Student: How does a nanobody grip a helical surface where greasy side chains lie right beside charged ones? The target is a Clostridium protein, the replicative helicase inhibitor G39P N-terminal domain-containing protein.

Target: MNKEVFKEQMDILLIAYPNWRIKETDPTTMKVWYESLTENGFNDDNFPKVVKAYMTKECLPPTIASLIDCKKRNGLYEKKKPKLNFVYRDL

Starting nanobody, numbered sequentially: QVQLVESGGGLVRPGGSLRLSCAASGSSIKTLIMGWYRQAPGKQRELVARIFTNGVTNYADSVKGRFTISRDNAKNAVYLQMNSLKPEDTAVYYCNAISARYGREDYWGQGTQVTVSS

Here is the predicted structure of the unmutated complex.
Amino acid sequence: MNKEVFKEQMDILLIAYPNWRIKETDPTTMKVWYESLTENGFNDDNFPKVVKAYMTKECLPPTIASLIDCKKRNGLYEKKKPKLNFVYRDL
Amino acid sequence: QVQLVESGGGLVRPGGSLRLSCAASGSSIKTLIMGWYRQAPGKQRELVARIFTNGVTNYADSVKGRFTISRDNAKNAVYLQMNSLKPEDTAVYYCNAISARYGREDYWGQGTQVTVSS
Repeated sequence: MNKEVFKEQMDILLIAYPNWRIKETDPTTMKVWYESLTENGFNDDNFPKVVKAYMTKECLPPTIASLIDCKKRNGLYEKKKPKLNFVYRDL
Repeated sequence: QVQLVESGGGLVRPGGSLRLSCAASGSSIKTLIMGWYRQAPGKQRELVARIFTNGVTNYADSVKGRFTISRDNAKNAVYLQMNSLKPEDTAVYYCNAISARYGREDYWGQGTQVTVSS
């Protein structure tokens, strides 16, 4: 995920959830969030969509887990190439 | 950098309507989080409505269902439609812009007076 996209979306969430007790100025905290979200399939395409979906439905500030759950509930996965090996052999 | 000018304030009877406008210059509002705040005499400034760059809106509980924030990026303007106005809505209304690109810097208009009185 592009770091500028990450920072912009985190800033949107920080403004939307003013009671969020995240230490945004701590580089270690922000590195953990960036790496955790990236490792869980967040990218430049889906992270803004997940943030928008989260903000429309959730009253509580996000966690890494709740953003992952929001991504799953909305079907906002990274795109994958089709797996062809099962289609031809199973017939 | 961003200049904000409010208009559309005035005197209205209870139950009436007003439409506030905020004209922005110096930068496009397309990348800004826009909002309306109000301050009544002797009270703290409070958020009334906010519209994010992704189109999500937030409202104070006291105005939900009565007020609507909207943005027009082509006109570089933000609006607050105020319906079913009450005396407690009497305040100076301020346009606000927040830029995430510059450490979440706030920009403020000069304000427009709204007075709801019989």

Tutor: It has to cover the target's Ile12, Ile15, Ala16 and Met55 while accommodating acidic Glu8, Asp11 and Glu24, and basic Lys52. Every structure and binding verdict here is computed, not measured.

Student: Start with Arg50Phe in the binder's CDR2. The arginine rests against target Ile15.

Tutor: Predicted binding is sharply reduced, and no reliable pose emerges. A rigid ring may fit poorly where a flexible chain lay.

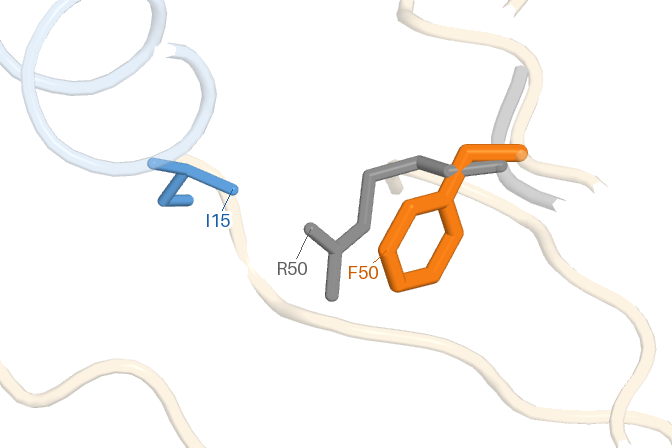
Arg50Phe by target Ile15, with the old side chain gray, the new orange and target residues blue. Throughout, dashed lines are the polar contacts of just the one model drawn; the text counts only contacts that most of the models share.

Student: What about Arg50Lys/Arg104Tyr? Besides Arg50's contact, CDR3's Arg104 touches target Ile15 and forms salt bridges with Asp11 and Glu24.

Tutor: The predicted effect is strongly negative, with an uncertain pose. Tyrosine cannot make those salt bridges, though either swap could be responsible.

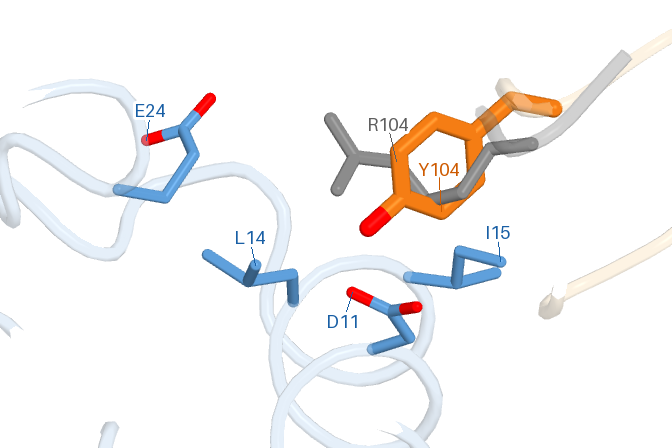
Arg104Tyr with target Asp11, Leu14, Ile15 and Glu24.

Student: And Ile33Leu/Val56Met/Arg104His? Ile33 lies on target Ile15, Val56 on Met55, and Arg104 bridges the acids.

Tutor: By the model, it is far less likely to bind, and its placement is unclear. Histidine is shorter and mostly uncharged, a plausible cause among the three.

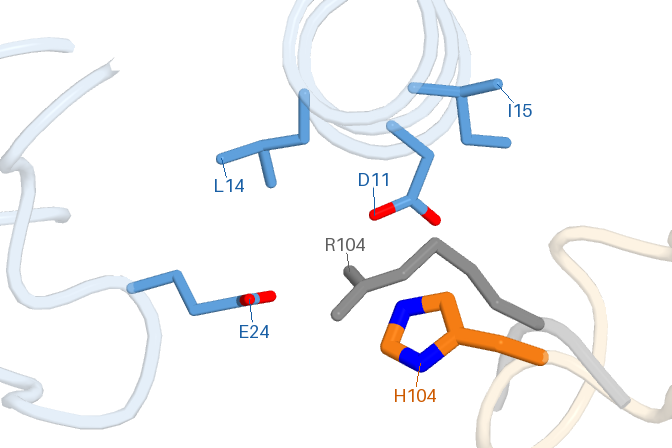
Arg104His, overlaid on the incumbent's pose, with target Asp11, Leu14, Ile15 and Glu24.

Student: Arg50Asp/Arg104Gln replaces both arginines that touch target Ile15.

Tutor: That is predicted to be very deleterious, again without a trustworthy pose. Losing positive charge and adding an acid probably suits this acidic patch badly.

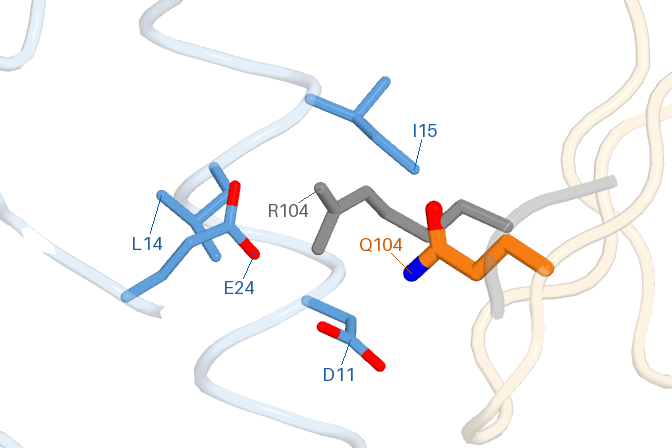
Arg104Gln, overlaid on the incumbent's pose, with target Asp11, Leu14, Ile15 and Glu24.

Student: In CDR1, how does Ile29Ser/Lys30Asn/Ile33Leu fare? Only Ile33 has a steady contact, with target Ile15.

Tutor: Predicted binding is improved, making this the incumbent, the best design so far. Leu33 keeps that contact, and unchanged Leu32 now meets target Asp11, Ile12 and Ile15. The loop may settle differently, though no swap can be singled out.

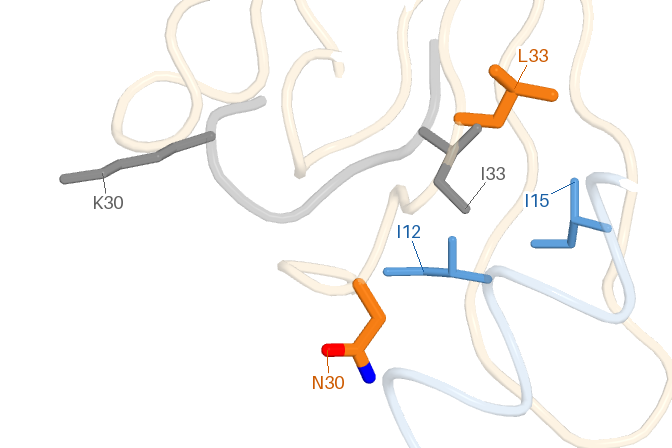
Ile33Leu and Lys30Asn with target Ile12 and Ile15.

Student: Then Leu32Ile/Asn54Lys/Arg104Asn? Leu32 covers target Glu8, Asp11, Ile12 and Ile15. Asn54 touches target Lys52, with a hydrogen bond involving the backbone. Arg104 holds its acids and lies along Leu14 and Ile15.

Tutor: The predicted effect is heavily negative, and the model cannot place the binder confidently. Three contact points change together, so the cause stays open.

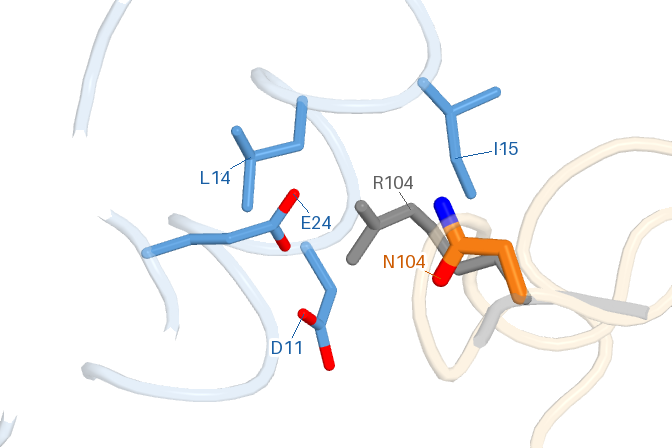
Arg104Asn, overlaid on the incumbent's pose, with target Asp11, Leu14, Ile15 and Glu24.

Student: Consider Leu32Asn/Ala100Met/Arg104Ser. Leu32 and Arg104 have those same partners, while Ala100 grazes target Asp11.

Tutor: Predicted binding is greatly reduced, with no dependable pose. Giving up both a greasy contact and the salt bridges is probably too costly.

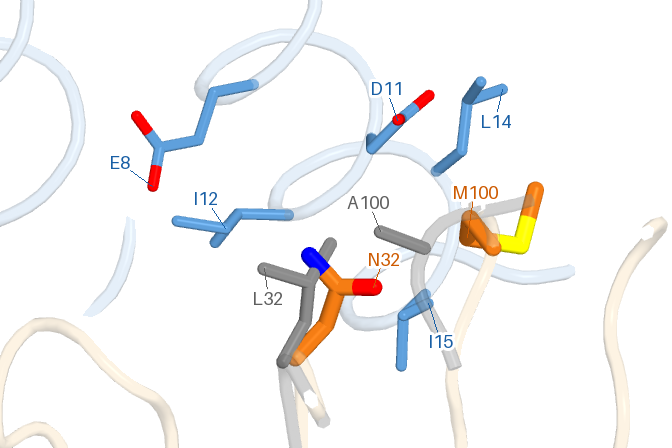
Leu32Asn and Ala100Met with target Glu8, Asp11, Ile12, Leu14 and Ile15.

Student: What does Glu105Lys do? That CDR3 glutamate has no lasting target contact.

Tutor: It is predicted to be beneficial and joins the incumbent. Lys105 has no lasting contact either, so the gain may come from a more favorable charge near the target's acids.

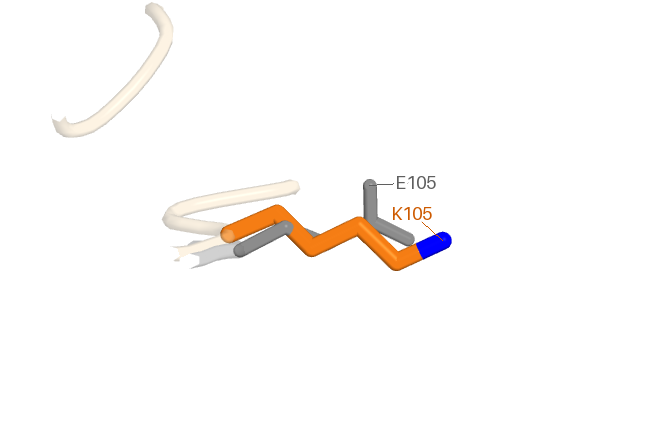
Glu105Lys, with no target residue close enough to draw.

Student: Ser29Ile/Leu33Ile restores two starting residues. Ser29 has no steady partner, and Leu33 sits on target Ile15.

Tutor: The model finds it much less likely to bind. Ile33 still touches Ile15, and Arg50 regains it, but Leu32 loses target Glu8, Asp11 and Ile12. This suggests that Ser29, Leu33 or both help position Leu32.

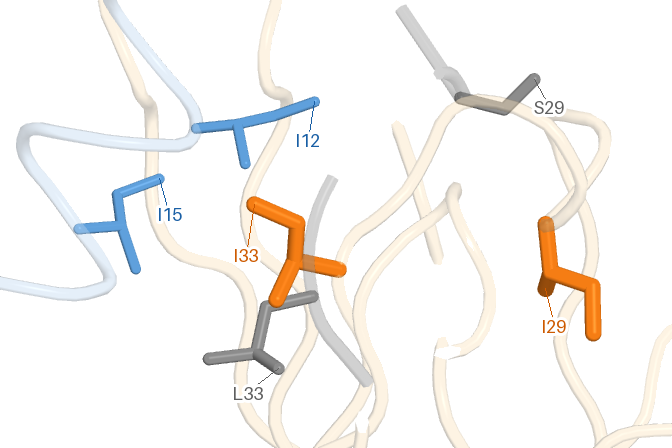
Leu33Ile and Ser29Ile with target Ile12 and Ile15.

Student: And Ala100Ile, where alanine only brushes target Asp11?

Tutor: The predicted effect is negative. Ile100 presses on Asp11, but Leu32 loses its packing with target Glu8, Phe52 with Ile12, and Asn54 with Lys52. A branched, greasy group here may nudge the binder out of place.

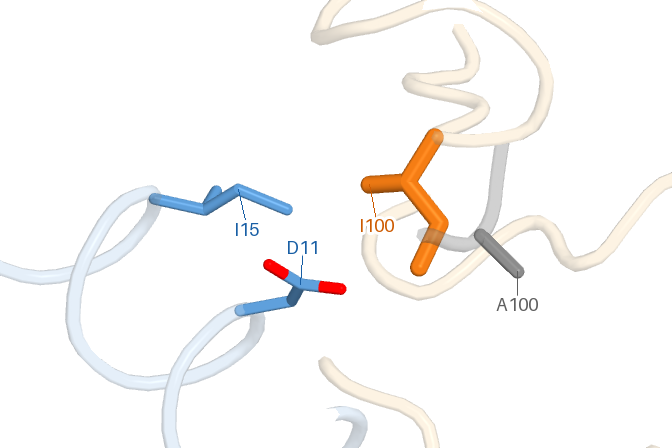
Ala100Ile with target Asp11 and Ile15.

Student: How about Asn54Lys/Ile98Arg? Asn54 hydrogen-bonds to target Lys52, and Ile98 lies against Ile15.

Tutor: Predicted binding is severely reduced, and the pose is unresolved. Lysine might repel target Lys52, or arginine might bury a charge against Ile15.

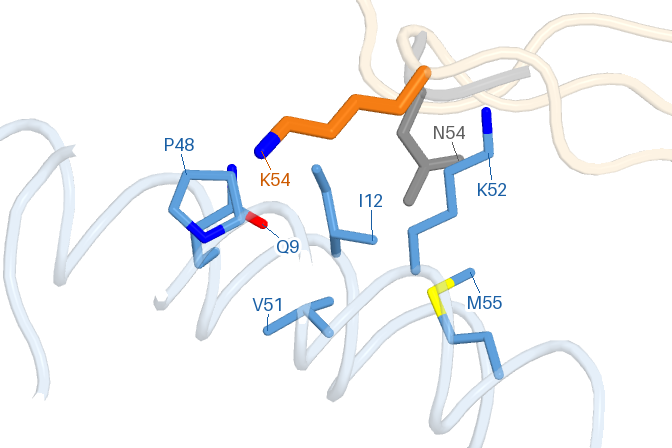
Asn54Lys, overlaid on the incumbent's pose, with target Gln9, Ile12, Pro48, Val51, Lys52 and Met55.

Student: Take Leu32Ile/Leu33Phe/Phe52Ser. Both leucines touch target Ile15, Leu32 also reaching Glu8, Asp11 and Ile12. Binder Phe52 spans Ile12, Ile15, Ala16 and Met55.

Tutor: This is predicted to be highly deleterious, leaving no convincing pose. Serine cannot cover what the ring did, although the reshaped leucine positions may matter too.

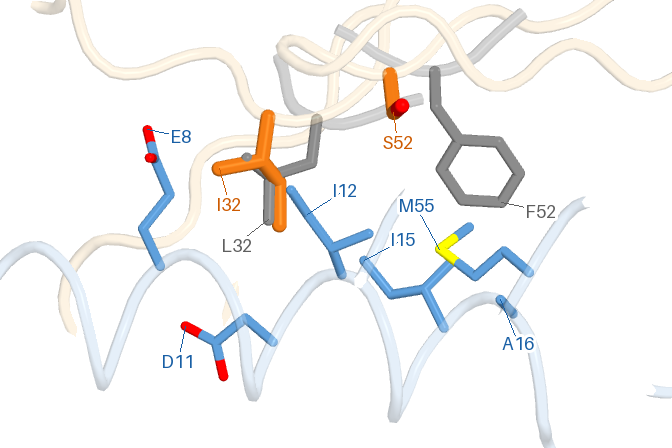
Leu32Ile and Phe52Ser with target Glu8, Asp11, Ile12, Ile15, Ala16 and Met55.

Student: What of Asn30Lys? The asparagine hardly reaches target Glu8.

Tutor: Predicted binding is essentially unchanged, so the incumbent stays. Lys30 forms a salt bridge with Glu8, but water may compete well enough to cancel the benefit.

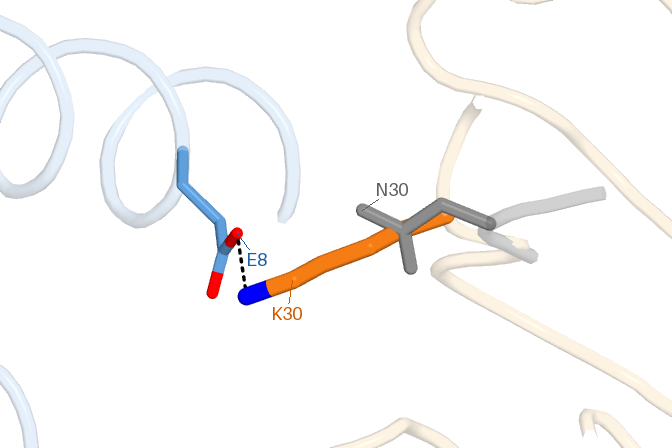
Asn30Lys with target Glu8.

Student: Arg104Gly removes the side chain that meets target Asp11, Glu24, Leu14 and Ile15.

Tutor: By the model, it is far less likely to bind. Gly104 holds no steady contact. This swap isolates the position, and suggests that arginine supplies both a charge for the acids and a long stem for the greasy residues.

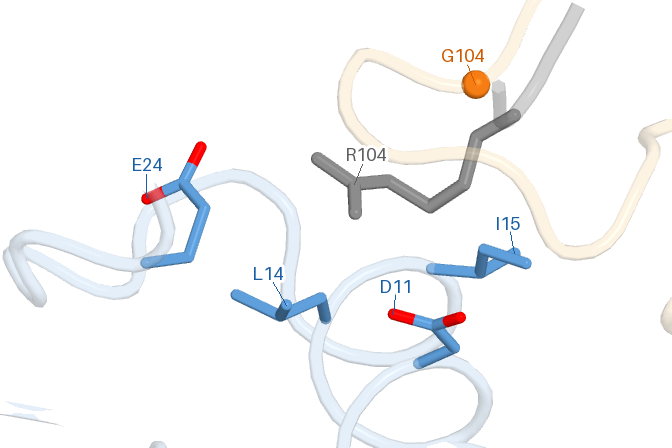
Arg104Gly with target Asp11, Leu14, Ile15 and Glu24.

Student: And Asn30Leu/Arg50Met/Arg101Lys? Asn30 skims target Glu8, Arg50 now only skims Ala16, and Arg101, which began paired with Glu8, has no steady partner.

Tutor: It is predicted to be about neutral and is not kept. None of the new side chains holds a contact; Ala100 gains target Asp11 while Leu32 loses Glu8. These positions seem peripheral now, so Arg50 looks replaceable here, at least by flexible methionine.

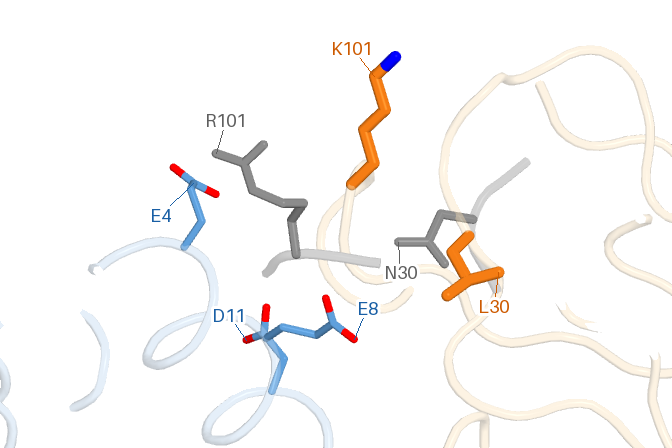
Asn30Leu and Arg101Lys with target Glu4, Glu8 and Asp11.

Student: What happens with Asn30Lys/Asp106Ser? Asn30 is just within reach of target Glu8, and Asp106 has no regular contact.

Tutor: This design is more likely to bind, by the model, and becomes the incumbent. Lys30 lies against Glu8 and forms a salt bridge, while Ser106 makes no steady contact. Since Asn30Lys alone was neutral, Asp106Ser or the combination seems responsible, perhaps by removing negative charge.

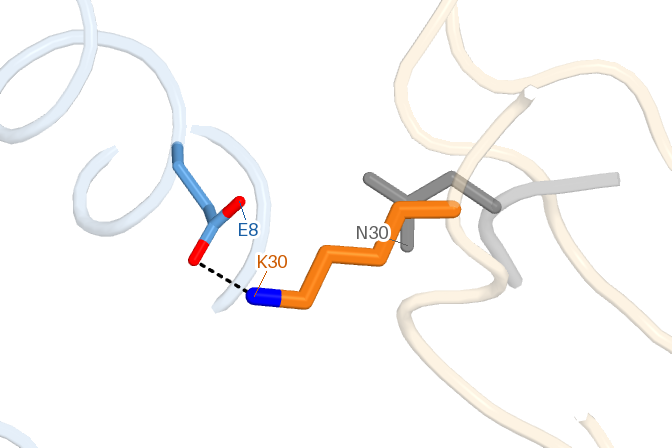
Asn30Lys with target Glu8.

Student: How does Ala100Lys/Arg101Lys compare? Ala100 grazes target Lys7 and Asp11, and Arg101 is unpaired.

Tutor: Predicted binding is about the same, and the incumbent stands. Lys100 meets target Glu8 in a salt bridge, but Lys30 loses its own and Leu32 loses Ile12. One bridge apparently replaces another. Lysine's tolerance also suggests that size alone was not isoleucine's problem at position 100.

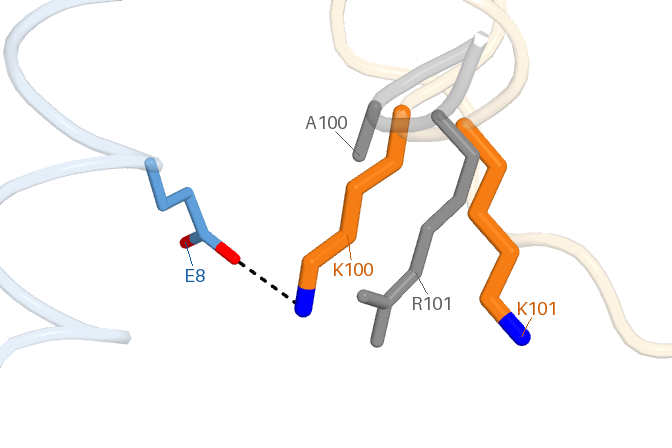
Ala100Lys and Arg101Lys with target Glu8.

Student: And Tyr102Gly? That tyrosine has no stable target contact.

Tutor: The predicted effect is neutral, so it is not carried forward. Glycine has no stable contact either, and the ring seems dispensable.

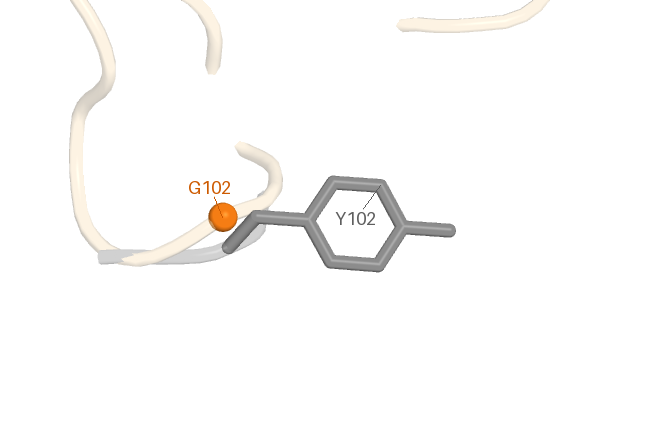
Tyr102Gly, with no target residue close enough to draw.

Student: Which design comes out best?

Tutor: The one carrying Ile29Ser/Ile33Leu/Glu105Lys/Asp106Ser, with Lys30 back as it began. Its modelled interface is confident, and it is predicted to be far more likely to bind than the start.

Its sequence: QVQLVESGGGLVRPGGSLRLSCAASGSSSKTLLMGWYRQAPGKQRELVARIFTNGVTNYADSVKGRFTISRDNAKNAVYLQMNSLKPEDTAVYYCNAISARYGRKSYWGQGTQVTVSS

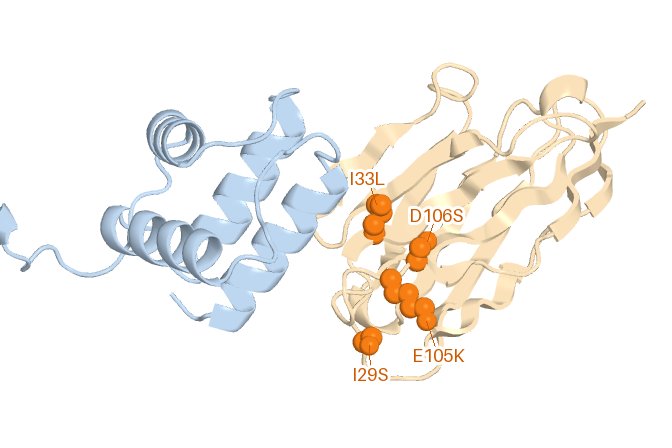
The whole final complex, target pale blue and binder pale orange, with side chains that differ from the start as orange spheres.

Student: So what does this target want from a binder?

Tutor: The predictions favor a hydrophobic cluster around target Ile15: binder Leu32, Leu33, Phe52 and Ile98, with Leu32 and Phe52 also covering Ile12, and Phe52 and Val56 meeting Met55. Serine at 29 with leucine at 33 appears to support that arrangement. Neutral Asn54 hydrogen-bonds to target Lys52, and Lys30 pairs with Glu8, though that bridge alone adds little. Most of these roles are inferred from contacts and combined swaps.

The clearest preference is for arginine at 104, reaching target Asp11 and Glu24 across Leu14 and Ile15. The predictions also favor dropping the acids at binder positions 105 and 106. They argue against replacing Arg104, putting polar or charged groups into the cluster, isoleucine at 100 and, at least in the starting design, phenylalanine at 50.